Engineer: The surface our nanobody covers is a patch of helix, strand and loop on a DUF504 domain-containing protein from Candidatus Thermoplasmatota.

Target: MVFPREVLNELRWHPTRSLDKAEITYEHRGAPGDVQVISGSEIVELGRSFFGTEESKIPYHRIRKIRLLGEKGETDKIWEFSP

Starting nanobody: QVQLQESGGGLVEAGGSLRLSCLGSGLTISRYAMGWFRQAPGKEREFVASIDRSDGATNYADSVKGRFTISRDNAKNTVYLQMSSLKPEDTAVYYCAGMRGTEIGVWGQGTQVTVSS

Modelled complex:
């Protein structure tokens, strides 16, 4: 069992992977489809219960998917998370 | 000019303890995610521990969980790595690193830790 915070921290500190090559899909009530997708490059901090961008702090439990992109934009790996 | 300076390395017997320090100059470490890495001879540099900037969230490599503790003293602009129950396989040069965004932007010069049996 892998939690979103663990995945984000691994990508953040990994020697050959990078958080800026990840797409994070999280619940966002009111947005189209009730989700928001951001680039990992927007993440400036990983707290105990949230990840932070310059504009927002989003609880980890809202994360539904993390997609790691390859050099040409292809999907390298996907993690999916249930409510 | 941003610089990180590690200290506190040395020779210690297996089962012993050691505390590494990482002093920042030209940067305010509370604005960075700070980490420790290590590199043994002939091996790639590996992650050891990190402490994030906001609420001090920490993360550890599996090989050091329960034995190492990362901490930060913002008043002294210093990050620490408390190492206990040391093993010969912990022998390495230990590096401090600072990250503001998605990539490490600053590295220290390293401090040697040698654990003898």
């Amino acid at each position: 069992m892998v939690f979103p915070r663990e995945v984000l921290n691994e990508l953040r500190w990994h020697p050959t992977r990078s958080l800026d090559k990840a797409e994070i899909t999280y619940e966002h009530r009111g947005a189209p489809g009730d989700v928001q997708v951001i680039s990992g490059s927007e993440i400036v901090e990983l707290g105990r219960s949230f990840f932070g961008t310059e504009e927002s702090k989003i609880p980890y439990h809202r994360i539904r998917k993390i997609r790691l992109l390859g050099e040409k934009g292809e999907t390298d790996k996907i993690w999916e998370f249930s409510p | 000019q941003v610089q990180l300076q590690e200290s506190g390395g040395g020779l210690v017997e297996a089962g012993g303890s050691l505390r590494l320090s990482c002093l920042g100059s030209g940067l305010t470490i509370s604005r960075y995610a700070m980490g420790w890495f290590r590199q043994a001879p002939g091996k790639e540099r590996e992650f050891v521990a990190s402490i994030d900037r906001s609420d001090g969230a920490t993360n550890y490599a599996d090989s050091v969980k329960g034995r190492f503790t990362i901490s930060r003293d913002n008043a002294k602009n210093t990050v620490y790595l408390q190492m206990s129950s040391l093993k010969p396989e912990d022998t390495a040069v230990y590096y401090c690193a600072g990250m503001r965004g998605t990539e490490i932007g600053v590295w220290g010069q390293g401090t040697q830790v040698t654990v003898s049996s």

How do they meet?

Analyst: All structures and binding changes here are computed, and none is confirmed by measurement. Numbering is sequential along each chain, with no antibody scheme. The binder surrounds target Trp13, on a helix, lays CDR2 along target residues 44 to 48, and extends CDR3 toward target Asp20 and Ser41.

Engineer: Is Ser50→Asp in the binder's CDR2 worth making?

Analyst: Probably not; binding is predicted to fall. Ser50 packs against target Trp13 and hydrogen-bonds to it. Asp keeps both contacts and adds a hydrogen bond to target Asn9 and a salt bridge to Arg12. However, binder Ala33 and Phe47 lose Trp13, and Thr58 loses target Arg5. Those losses, or the cost of burying a charge, may outweigh the gains.

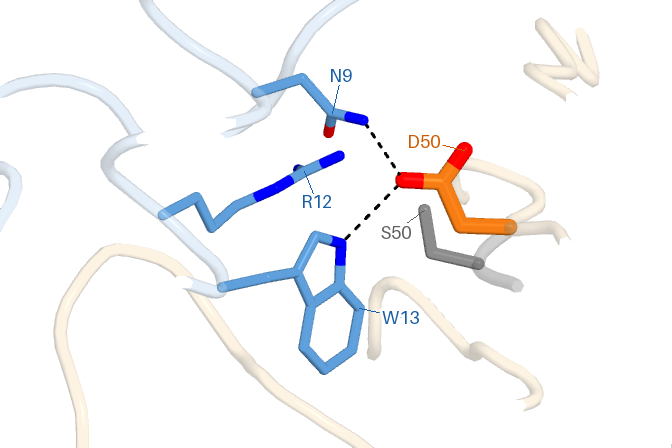
Ser50→Asp beside target Asn9, Arg12 and Trp13, with the old side chain gray, the new one orange and target residues blue. Only one of the repeated predictions is pictured each time, with dashes for its possible hydrogen bonds; the text counts only contacts that most of the models share.

Engineer: How would you classify binding with Ser50→Pro?

Analyst: Sharply decreased, by prediction, with no reliable docking. Proline lacks the hydroxyl that serine offers target Trp13, and it may distort the binder's strand.

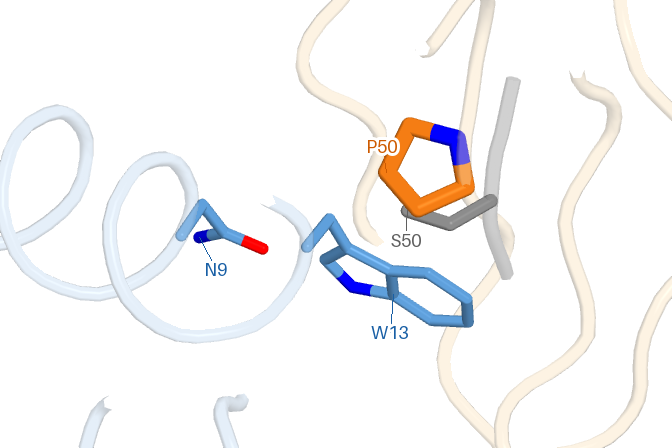
Ser50→Pro with target Asn9 and Trp13.

Engineer: Is Thr102→Val, in CDR3, a downgrade from the incumbent?

Analyst: No, a predicted lateral move, so Thr stays. The two are similar in shape and both rest against target Asp20 and Ser41, suggesting that the hydroxyl adds little in this design.

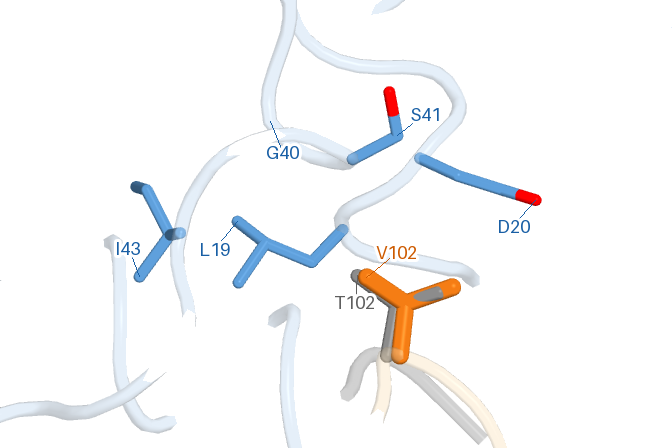
Thr102→Val with target Leu19, Asp20 and Ser41.

Engineer: What does Asp55→Phe/Thr58→Ile/Thr102→Tyr/Glu103→Tyr do to binding?

Analyst: It weakens predicted binding greatly, leaving no trustworthy complex. In the incumbent, Asp55 hydrogen-bonds to target Arg48, the Thr58 backbone to Arg5, and positions 102 and 103 lie by Asp20. The added bulk may not fit, but no single replacement can be blamed.

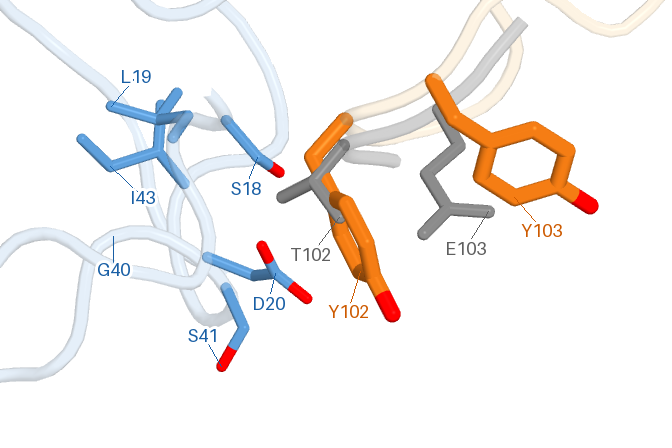
Thr102→Tyr/Glu103→Tyr with target Leu19, Asp20 and Ser41.

Engineer: Would Asp52→Tyr in CDR2 pay off?

Analyst: Probably not; a steep fall in binding is predicted, and the placement becomes uncertain. Asp52 forms a salt bridge with target Arg12 and a hydrogen bond to the Leu46 backbone. Tyrosine removes the charge and probably crowds the site.

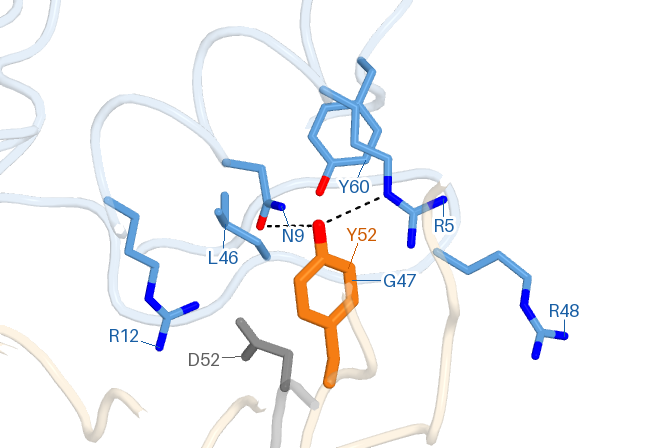
Asp52→Tyr with target Arg12, Leu46 and Gly47.

Engineer: Is binding increased, decreased or unchanged with Ser54→Phe?

Analyst: Greatly decreased in the prediction, with no dependable binding mode. Ser54 in CDR2 hydrogen-bonds to target Glu45. A phenyl ring cannot replace that bond and likely makes a poor neighbor for the carboxylate.

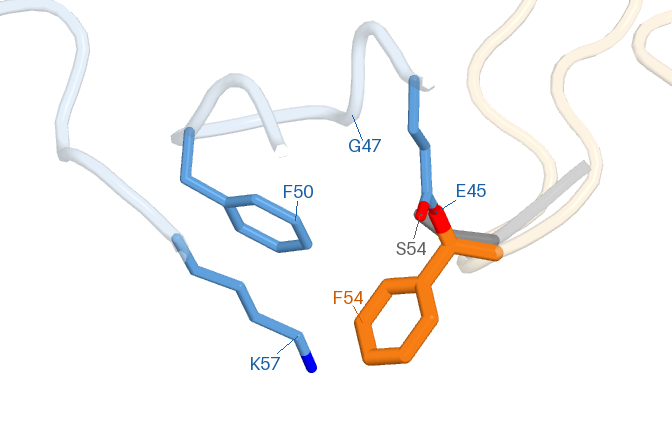
Ser54→Phe with target Glu45, Phe50 and Lys57.

Engineer: Should Glu103→Arg count as a downgrade?

Analyst: No, a predicted upgrade, and it becomes the incumbent. Glu103 in CDR3 holds a negative charge near target Asp20, whereas Arg forms a salt bridge with it. Turning repulsion into attraction is the likely benefit.

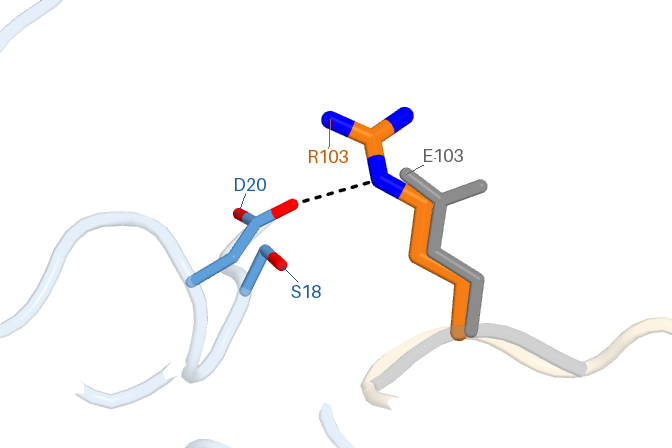
Glu103→Arg with target Ser18 and Asp20.

Engineer: How does Asp52→Glu affect binding?

Analyst: Predicted binding holds steady, so Asp stays. Glu keeps the salt bridge to target Arg12 and the packing on Leu46. It gives up the Leu46 backbone hydrogen bond and the contact with Glu45, but also escapes that residue's like charge, so the effects may cancel.

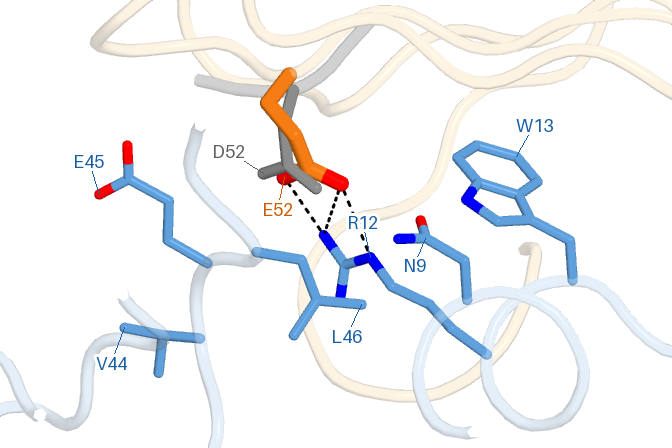
Asp52→Glu with target Arg12, Glu45 and Leu46.

Engineer: Is Asp52→Pro/Asp55→Lys/Ala57→Leu/Gly101→Ser worth trying?

Analyst: Probably not; binding is predicted to drop heavily, and no convincing complex emerges. The variant removes the acid paired with target Arg12, puts a positive charge near Arg48, and enlarges Ala57, which lies against target Gly47 and Arg48. Gly101 only grazes the target. Their separate effects are unknown.

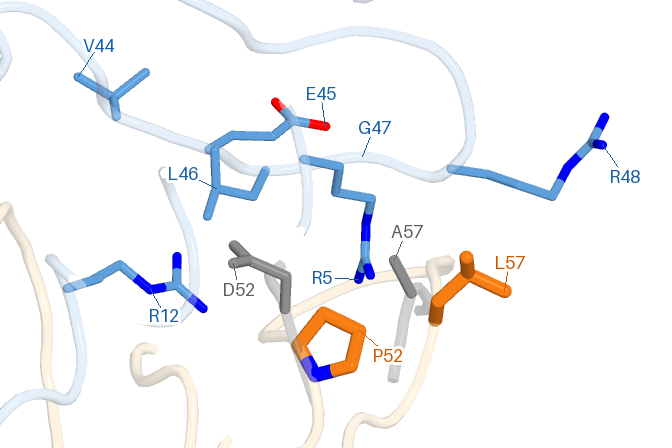
Ala57→Leu/Asp52→Pro with target Arg12, Leu46, Gly47 and Arg48.

Engineer: Which class does Gly35→Arg/Arg53→His/Ala57→Val/Arg100→Asn fall into?

Analyst: Strongly decreased predicted binding, with the docking unresolved. In the incumbent, Gly35 just brushes target Trp13, Arg53 skims Val44 and Glu45, and Arg100 has no lasting contact. Crowding at 35, or at 57 against target Gly47, is plausible but not isolated.

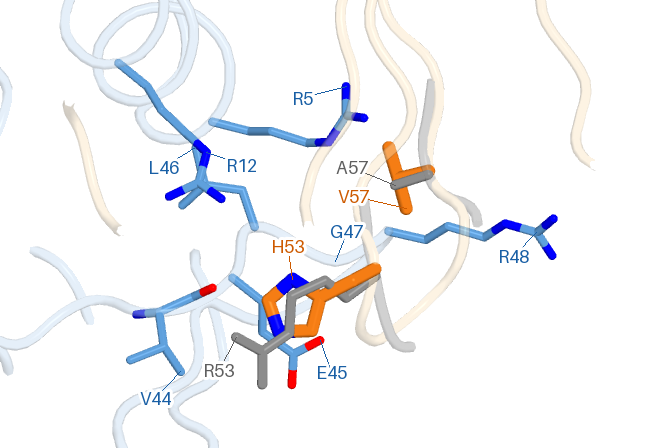
Ala57→Val/Arg53→His overlaid on the earlier design's pose, with target Val44, Glu45, Gly47 and Arg48.

Engineer: Would Ser50→Ile be a step down from the incumbent?

Analyst: Yes, a predicted downgrade. Ile still packs against target Trp13 but cannot hydrogen-bond to it as Ser does. Binder Ala33 also loses Trp13, and Thr102 loses target Asp20 and Ser41, suggesting that the larger side chain shifts the fit in this setting.

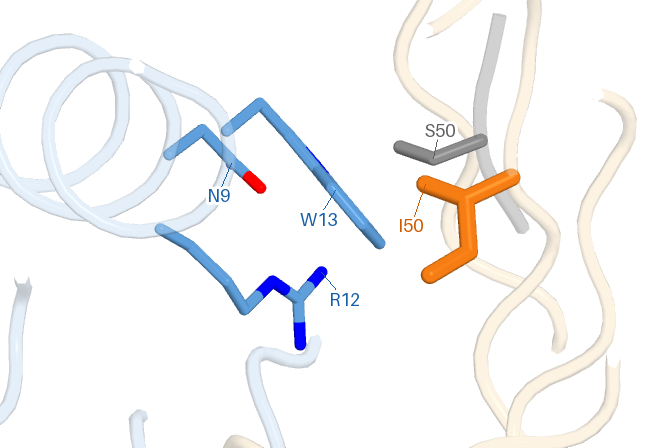
Ser50→Ile with target Asn9, Arg12 and Trp13.

Engineer: What happens to binding with Gly56→Tyr in CDR2?

Analyst: It is predicted to weaken. Both residues make only glancing contact with target Arg48, so the contacts do not explain the result.

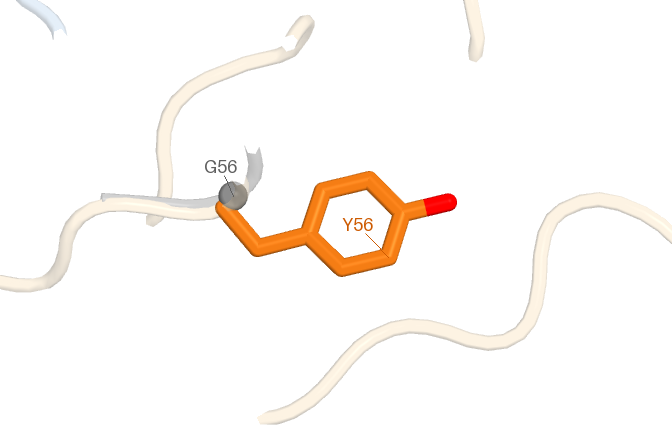
Gly56→Tyr, with no target residue close enough to be drawn.

Engineer: I'm considering Thr28→Asp/Ala33→Pro/Met34→Pro/Met99→Leu. Worth it?

Analyst: Probably not; a large loss of binding is predicted. Leu99 keeps methionine's packing on target Arg12 and Trp13, and position 28 stays off the interface. Pro33 largely loses alanine's contact with Trp13, while binder Asp52 and Thr102 stop packing on target Glu45 and Asp20, respectively. Adjacent prolines may strain CDR1, though neither is tested alone.

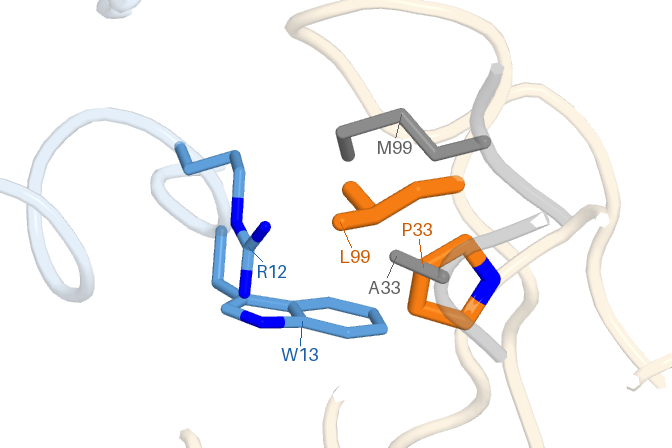
Met99→Leu/Ala33→Pro with target Arg12 and Trp13.

Engineer: How would you classify Ser50→Ile/Asp52→Glu/Arg53→Trp/Gly56→Tyr, all in CDR2?

Analyst: Greatly increased predicted binding, and the whole set enters the incumbent. Trp53 packs against target Glu45, which Arg only skimmed. Ile50 packs on target Trp13 without serine's hydrogen bond, but binder Asn59 now supplies one. Glu52 keeps aspartate's contacts, and Tyr56 remains peripheral. Binder Arg100 gains a salt bridge to target Glu54, although Ala33, Asp55 and Met99 lose some packing and Asp55 nears the like charge of target Glu45.

Alone, Ile50 and Tyr56 are each predicted to hurt and Glu52 to be neutral. Trp53 has no solo test, so the credit belongs to the combination.

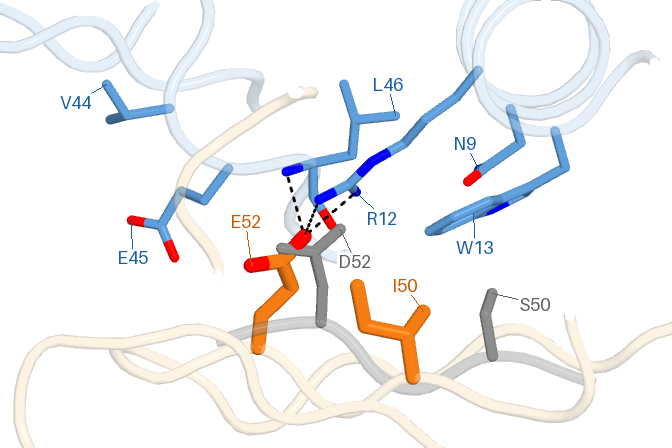
Asp52→Glu/Ser50→Ile with target Arg12, Trp13, Glu45 and Leu46.

Engineer: Is Trp53→Arg/Tyr56→Gly/Arg100→Val/Thr102→Ser a downgrade?

Analyst: Yes, a large predicted one. Position 53 loses its packing on target Glu45, while 56 stays marginal. Val100 touches target Val44 in place of the Glu54 salt bridge. Thr102, which in the incumbent packs on target Leu19 and hydrogen-bonds to Asp20, gives way to a Ser against Arg12. Binder Glu52 and Gly101 also lose hydrogen bonds, so the damage may be spread across both loops.

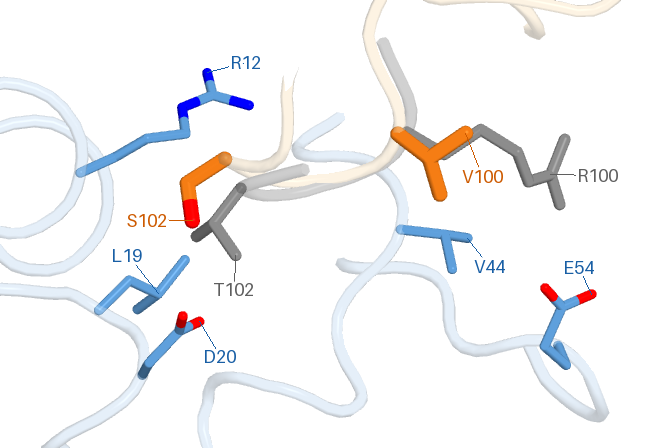
Thr102→Ser/Arg100→Val with target Arg12, Asp20, Val44 and Glu54.

Engineer: What is the effect of Glu52→Lys/Asp55→Glu/Arg100→Met/Arg103→Lys?

Analyst: It weakens predicted binding severely, and the binder finds no settled position. Lys52 would face target Arg12 with a like charge, and Met100 cannot form a salt bridge with Glu54. The other replacements keep their charges, at positions that hydrogen-bond to the target backbone at Arg48 and Ser41. The lost charge pairs are likely, but unproven, causes.

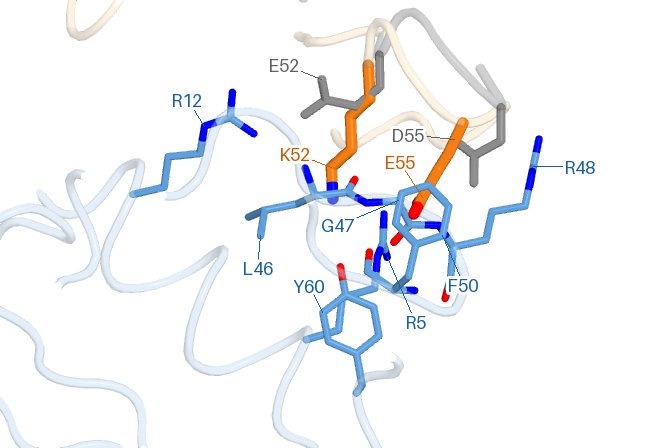
Glu52→Lys/Asp55→Glu overlaid on the earlier design's pose, with target Arg12, Leu46 and Arg48.

Engineer: Is there a case for Ile50→Trp/Glu52→Tyr/Gly101→Met/Arg103→His?

Analyst: Probably not; predicted binding falls a long way, without a credible complex. Large rings arrive beside target Trp13 and Arg12, and Arg103 is shortened near target Ser41. Met replaces Gly101, whose backbone hydrogen-bonds to target Arg12 and Val44. Tyr52 alone fares badly in an earlier design, but the others may contribute.

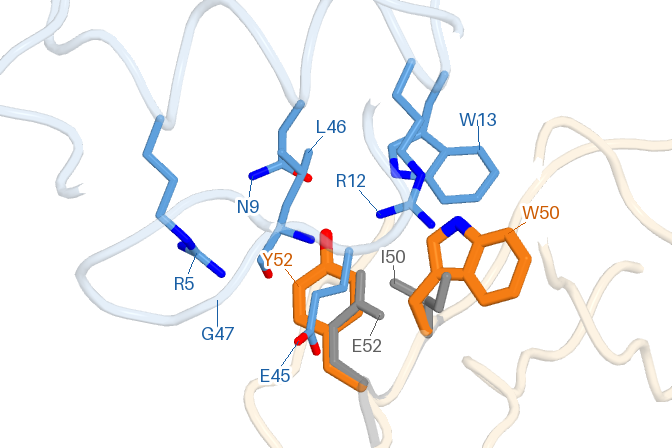
Glu52→Tyr/Ile50→Trp overlaid on the earlier design's pose, with target Arg12, Trp13 and Leu46.

Engineer: Does Ala33→Gly in CDR1 increase binding, decrease it or leave it unchanged?

Analyst: It increases predicted binding and joins the incumbent. Ala33 by now only grazes target Arg12, and Gly makes no stable contact. Removing the methyl might give neighboring side chains room, but the contacts show no clear reason.

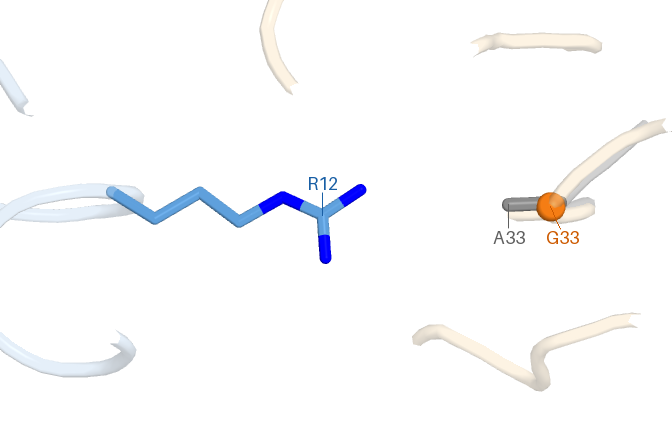
Ala33→Gly with target Arg12.

Engineer: Should Arg103→Lys be considered a downgrade?

Analyst: No, essentially a lateral move in the prediction, so Arg stays. Here Arg103 no longer bridges to target Asp20 and scarcely reaches Ser41. Lys hydrogen-bonds to the Ser41 backbone without evident benefit. Either positive residue seems acceptable, and the earlier gain may owe much to removing the acid.

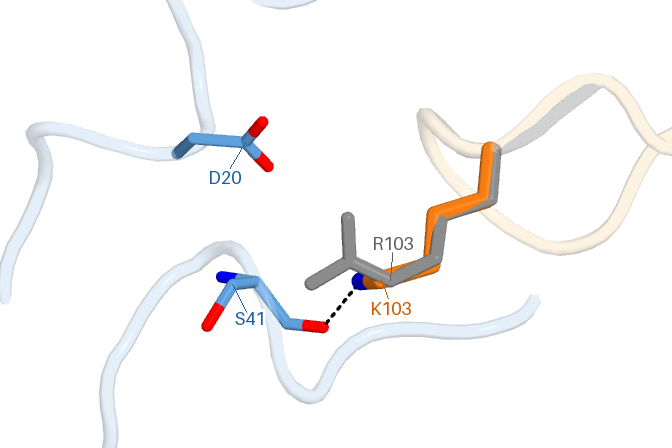
Arg103→Lys with target Asp20 and Ser41.

Engineer: Which design comes out best overall?

Analyst: The one carrying Ala33→Gly/Ser50→Ile/Asp52→Glu/Arg53→Trp/Gly56→Tyr/Glu103→Arg. It is predicted to bind far better than the start, with a confidently modelled interface.

Final nanobody: QVQLQESGGGLVEAGGSLRLSCLGSGLTISRYGMGWFRQAPGKEREFVAIIEWSDYATNYADSVKGRFTISRDNAKNTVYLQMSSLKPEDTAVYYCAGMRGTRIGVWGQGTQVTVSS

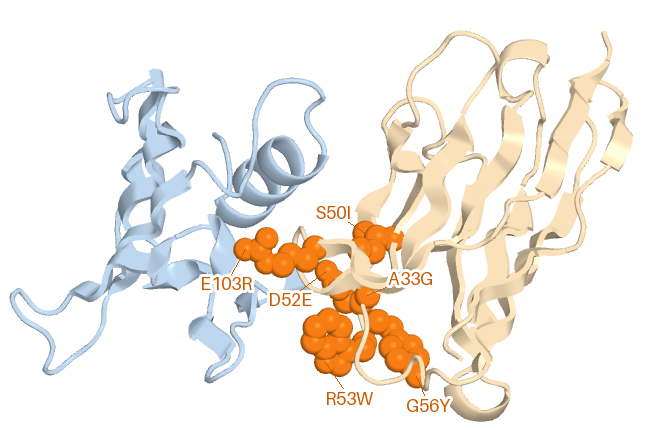
The final complex, with the target pale blue, the binder pale orange and side chains that differ from the start as orange spheres.

Engineer: So what does this target want from a binder?

Analyst: The predictions favor a nonpolar cradle for target Trp13, built from binder Phe37, Phe47, Ile50 and Met99, with Asn59 adding a hydrogen bond. They favor an acid at binder 52 facing target Arg12, and a small polar Ser54 hydrogen-bonding to target Glu45. The best design also lays Trp53 on target Val44 and Glu45, and Asp55 and Ala57 on Gly47 and Arg48. Its CDR3 pairs Arg100 with target Glu54, uses the Gly101 backbone for hydrogen bonds, and sets Thr102 against target Leu19 and Asp20. Glycine is favored at binder 33, and a positive residue at 103.

The predictions disfavor Asp or Pro at binder 50, Tyr at 52, Phe at 54, and Glu at 103 near target Asp20. Ile50 and Tyr56 are favored only as part of the set with Glu52 and Trp53, so those CDR2 positions are best judged together.